# Minibinder design against the Beephvirinae major tail protein

The target is the major tail protein from Beephvirinae.

Target sequence: MSTRKDALGVEVEVDDLCLSCPRGKYASKPFVGKVTNVSKTGRVTLKSPLKVSIYAYQRGAPEIEKTGSRMVQARDEEGNLITEDYQGWGGQKYKRPKYVMENYTYMSKDFTVVDHEWQWVKSQGADINLFVLRKGNTDVSNAEDILGFGLIRDGLSLDYETDKPELA

Starting binder: SEEERKRKIIPALLSSVRRFIREKVREKIDFAEEHPGDYGAIMDAAEELSDEIENVLDFARRVIRELQQ

Every structure and binding outcome described here is a computational prediction, not a measurement.

## Round 1

R5L+I9L+L13I+R62F is predicted to bind far more weakly than the starting design, and the variant finds no reliable placement. Binder R5 loses the side chain that hydrogen-bonds to the backbone of target V132. Binder I9, L13 and R62, which rest against target F131, L19 and F149 respectively, change too, so the damage cannot be assigned to one substitution.

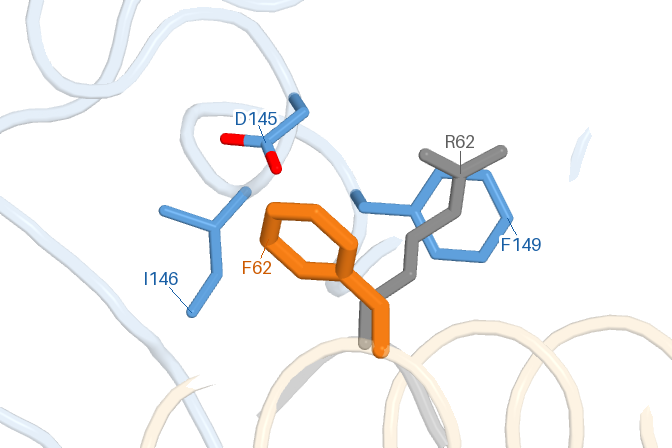
R62F overlaid on the earlier pose near target D145, I146 and F149, with the old side chain gray, the new one orange and target residues blue. Throughout, dashed lines are the polar contacts of just the one model drawn; the text counts only contacts that most of the models share.

## Round 2

With K8P+R19E+E34S+E52Y, the modelled interface deteriorates sharply. Binder R19 donates a hydrogen bond to the backbone of target P22, which glutamate cannot do. Proline replaces the lysine lying against target L8 and may also distort helix 1. Both are plausible reasons why no dependable pose emerges.

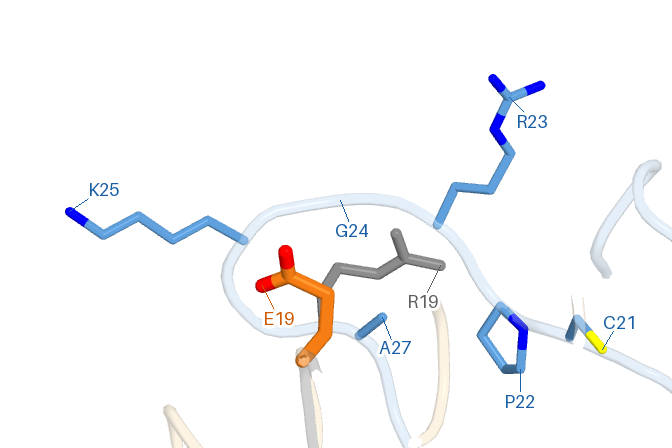
R19E overlaid on the earlier pose, beside target C21 to K25 and A27.

## Round 3

E34Q+D38Y+D51F+D58N is predicted to impair binding severely, leaving the binder's position uncertain. In the incumbent, binder D38 and D51 only graze target S69 and I152, while E34 and D58 have no consistent partner. These contacts do not explain the result.

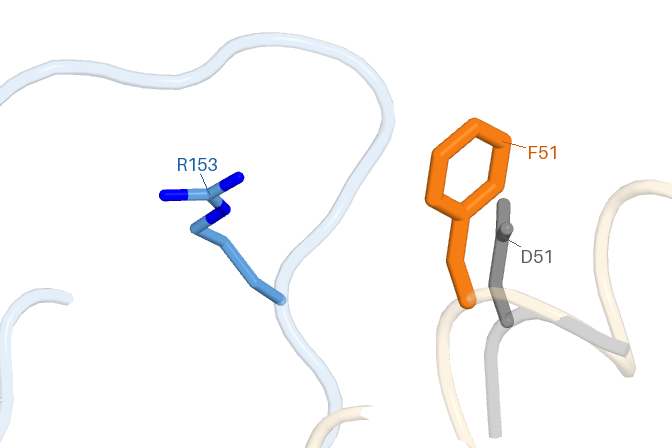
D51F overlaid on the earlier pose, near target R153.

## Round 4

E23D+N55H is predicted to be roughly neutral. The shorter D23 gives up the binder's contact with target K25. H55 trades contact with target I152 for contacts with F149 and G150, including a hydrogen bond to the F149 backbone, while binder V56 loses touch with target K29. Gains and losses may cancel, and the starting design remains the incumbent.

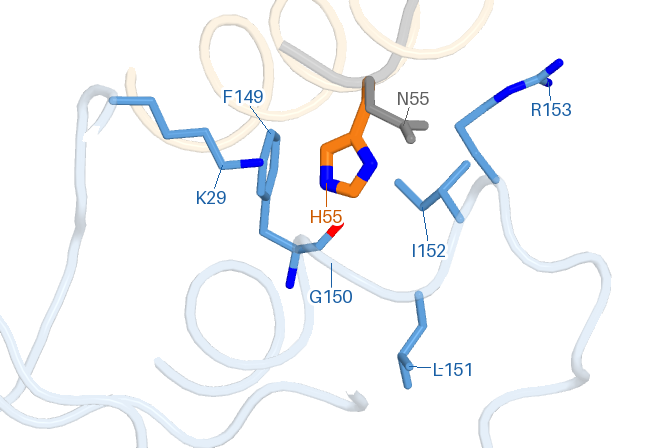
N55H with target K29 and F149 to R153.

## Round 5

R5K+F59L+E66R+L67A is predicted to be strongly deleterious, and no convincing complex forms. Binder F59 covers a hydrophobic patch of target L19, P30, F31, V32 and F149, which leucine would probably fill less well. E66R turns a salt bridge with target R134 into a potential repulsion. The R5 hydrogen bond and the faint contact of L67 with target L133 are also at stake.

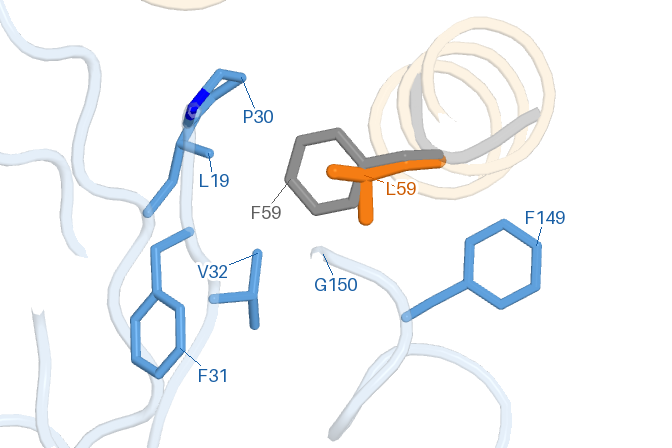
F59L overlaid on the earlier pose, among target L19, P30, F31, V32, F149 and G150.

## Round 6

The modelled interface deteriorates greatly with S16Y+P36Y+D51A+E52Y, to the point that the docking is unreliable. Binder S16 sits against target C21, where a tyrosine ring may not fit. The other replaced residues merely brush target M101 or I152, making crowding at position 16 the most evident suspect, though it is not tested alone.

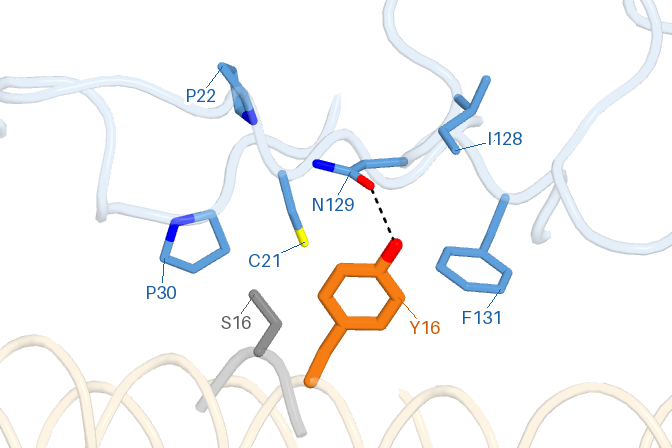
S16Y near target C21, P22, P30, I128, N129 and F131.

## Round 7

V17A+F59W is predicted to bind much more weakly, with no trustworthy pose. Binder V17 has only marginal contact with target P30, whereas F59 is surrounded by hydrophobic target residues. Tryptophan may be too bulky for that site, although alanine at 17 could also weaken the binder's own packing.

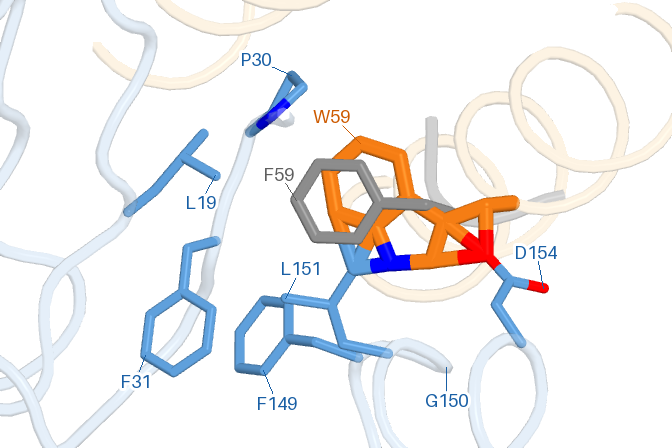
F59W with target L19, P30, F31, F149, G150, L151 and D154.

## Round 8

S16L+P36M is predicted to impair binding heavily, and the binder again lacks a well-defined position. P36 is a binder loop residue that hardly reaches target M101. As in round 6, a larger side chain replaces S16 beside target C21, suggesting limited room. Both rounds also remove P36, however, so a disturbed loop is an alternative explanation.

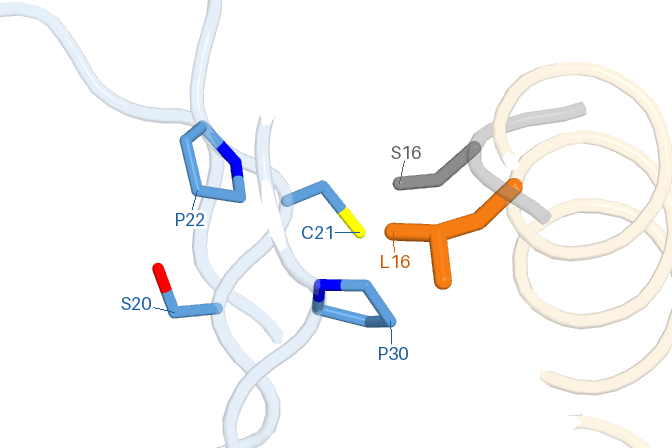
S16L beside target S20, C21, P22 and P30.

## Round 9

L13F+D51N is predicted to bind more tightly and becomes the incumbent. Binder L13 contacts only target L19, but F13 also reaches C21 and P30. N51 has no consistent partner, where D51 grazed target I152. Better filling of the hydrophobic patch by the ring is the likelier cause, although the substitutions are not separated.

The pose also shifts. Binder R5 gains contact with target L8, and R19 with target A27. S16 takes over from R19 in hydrogen-bonding to the target P22 backbone, while binder F59 and V63 lose contact with target L19.

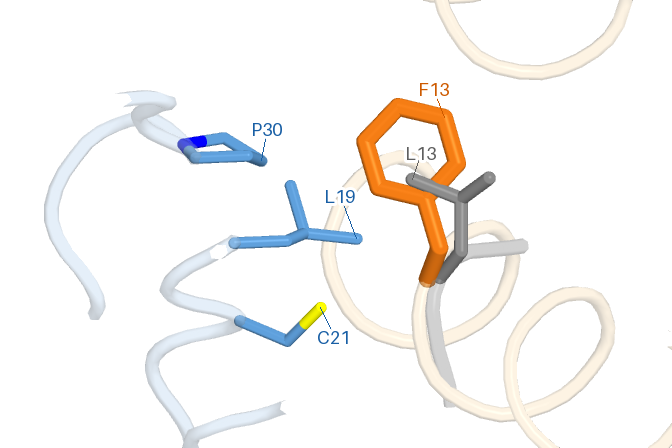
L13F against target L19, C21 and P30.

## Round 10

Relative to the new incumbent, Y39W+N55K+V56Q+L67W is predicted to be highly deleterious and yields no credible pose. Binder N55 now hydrogen-bonds to the backbone of target D154, and V56 lies against target K29. Longer polar side chains could upset both contacts, and lysine adds positive charge near K29. The tryptophans add bulk where the binder only skims target S69 and L133.

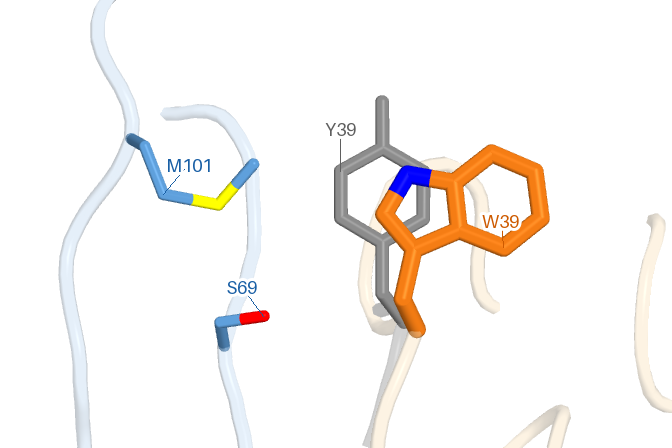
Y39W overlaid on the earlier pose, near target S69 and M101.

## Round 11

Under F13E+E66L the modelled interface deteriorates drastically, and the binder cannot be placed with confidence. Glutamate would put a charge against target L19, C21 and P30 in place of the binder's aromatic ring, which is probably costly. The change to binder E66, now lying against target G148 and F149, may contribute.

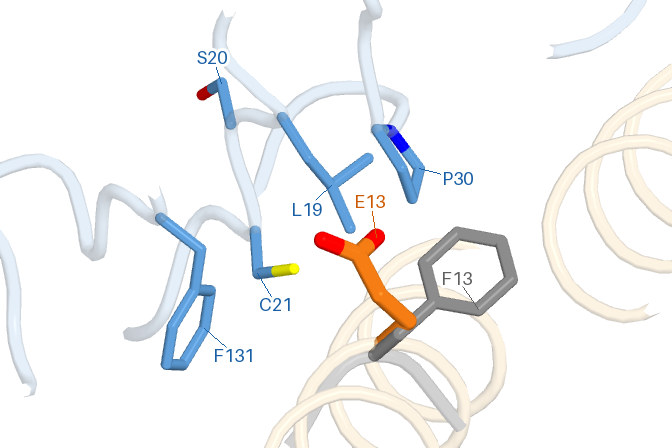
F13E overlaid on the earlier pose, with target L19, S20, C21, P30 and F131.

## Round 12

E2P+E54G is predicted to bind far more weakly, with an uncertain pose. Binder E2 scarcely meets target L133 and E54 has no lasting contact, so the interface offers no explanation. Glycine in the middle of helix 2 might destabilize the binder itself.

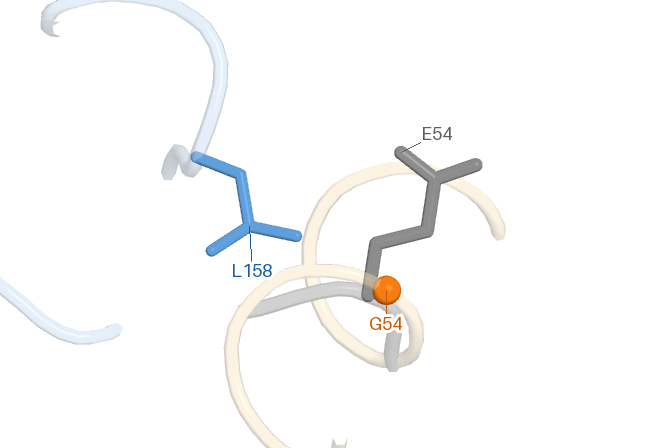
E54G overlaid on the earlier pose, near target L158.

## Round 13

E2M+F20H+G37K+D38L is predicted to impair binding greatly, and no reliable arrangement is found. Binder F20 spans target S28, K29 and P30, and the smaller, more polar histidine may cover them poorly. The other positions make only glancing contacts, with target L133, R70 and Y104, but replacing G37 and D38 could reshape the loop between the binder's helices.

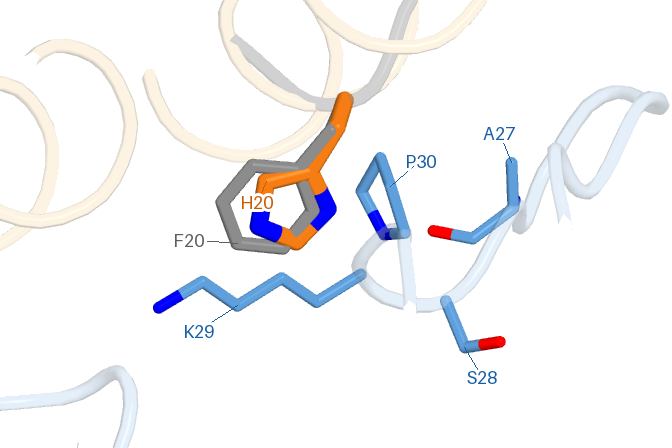
F20H overlaid on the earlier pose, beside target A27, S28, K29 and P30.

## Round 14

The modelled interface improves with V17T+F20Y+E52D+N55G, and all four substitutions are carried forward. Binder D52 forms a salt bridge with target K29, where E52 had no steady partner. Y20 keeps a ring against target S28 and K29 but loses P30, which T17 grazes as valine did. G55 gives up the hydrogen bond to target D154, and binder V56 draws away from K29.

Meanwhile, binder R19 gains hydrogen bonds to the backbone of target P22, G24 and A27. These and the salt bridge plausibly outweigh the losses, but no single substitution can take the credit.

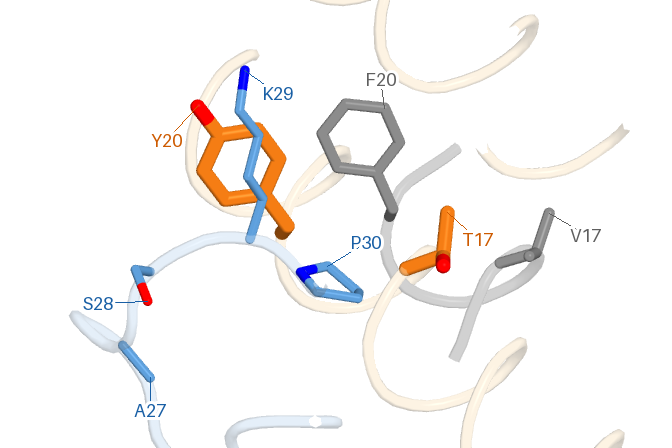
F20Y and V17T alongside target A27, S28, K29 and P30.

## Round 15

F13L+G40A+D44Y+V56M is predicted to be severely deleterious, with no clear binding mode. F13L removes the ring from target L19, C21 and P30. In the incumbent, binder D44 hydrogen-bonds to target S108 and the K109 backbone and lies against F111, a snug polar site that tyrosine probably cannot use. Binder G40 and V56, which lightly touch target Y106/M107 and K29 respectively, also grow.

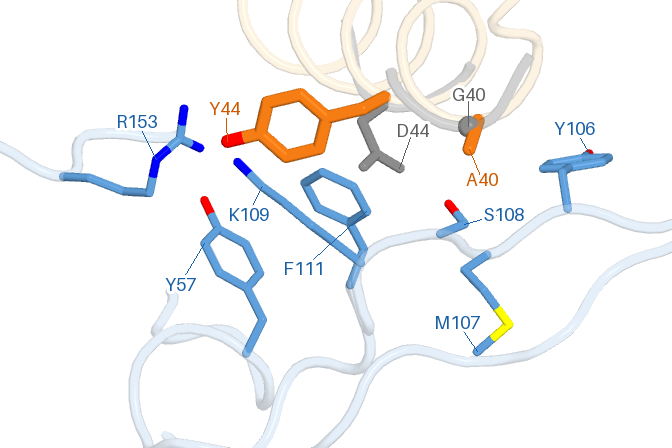
D44Y and G40A overlaid on the earlier pose, with target Y57, Y106 to K109, F111 and R153.

## Round 16

Y39M+D44N+N51M+V63E is predicted to bind much more weakly, and its placement is unresolved. Methionines remove the polar groups through which binder Y39 and N51 now hydrogen-bond to target R70 and Y55, along with the ring resting on target Y104 and Y106. D44N removes the charge beside target S108 and K109, and V63E adds one near hydrophobic target L19 and V32. Any of these could contribute.

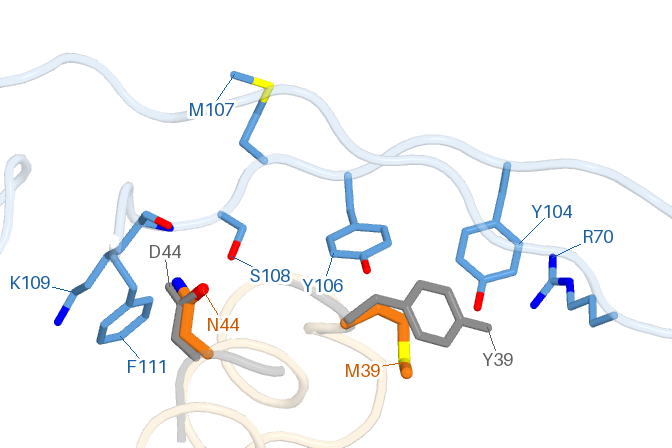
Y39M and D44N overlaid on the earlier pose, with target R70, Y104, Y106 to K109 and F111.

## Final design

The best design comes from round 14 and carries L13F+V17T+F20Y+D51N+E52D+N55G. It is predicted to bind far more tightly than the start, with a confidently modelled interface.

Final binder: SEEERKRKIIPAFLSSTRRYIREKVREKIDFAEEHPGDYGAIMDAAEELSNDIEGVLDFARRVIRELQQ

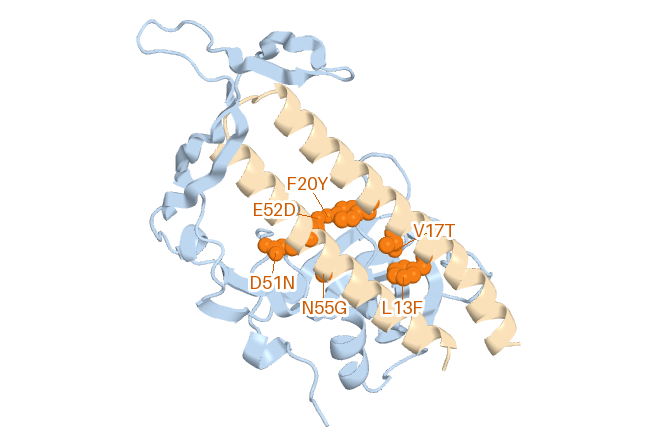
The final complex, with the target pale blue, the binder pale orange and side chains that differ from the start as orange spheres.

## What this target wants

The predictions favor phenylalanine at binder positions 13 and 59, covering the target's hydrophobic patch of L19, C21 and P30 to V32, with I9 and A12 against target F131. Along helix 1 they favor a small residue at 16, an aromatic ring at 20 against target S28 and K29, and arginines at 5 and 19 to hydrogen-bond to the target backbone.

On helix 2, the favored design sets Y39 against target R70, Y104 and Y106, and uses D44 and N51 to hydrogen-bond to target S108 and Y55. Its charges complement the target's: binder E48, D52, R62 and E66 pair with target K109, K29, D145 and R134, respectively.

The predictions disfavor charge at 13, bulk at 16 or 44, resizing F59 and reversing the charge at 19 or 66. Changes to the binder's loop and helix-breaking residues also appear risky, even where contact with the target is slight. Because every round combines substitutions, these preferences are inferences from groups of changes.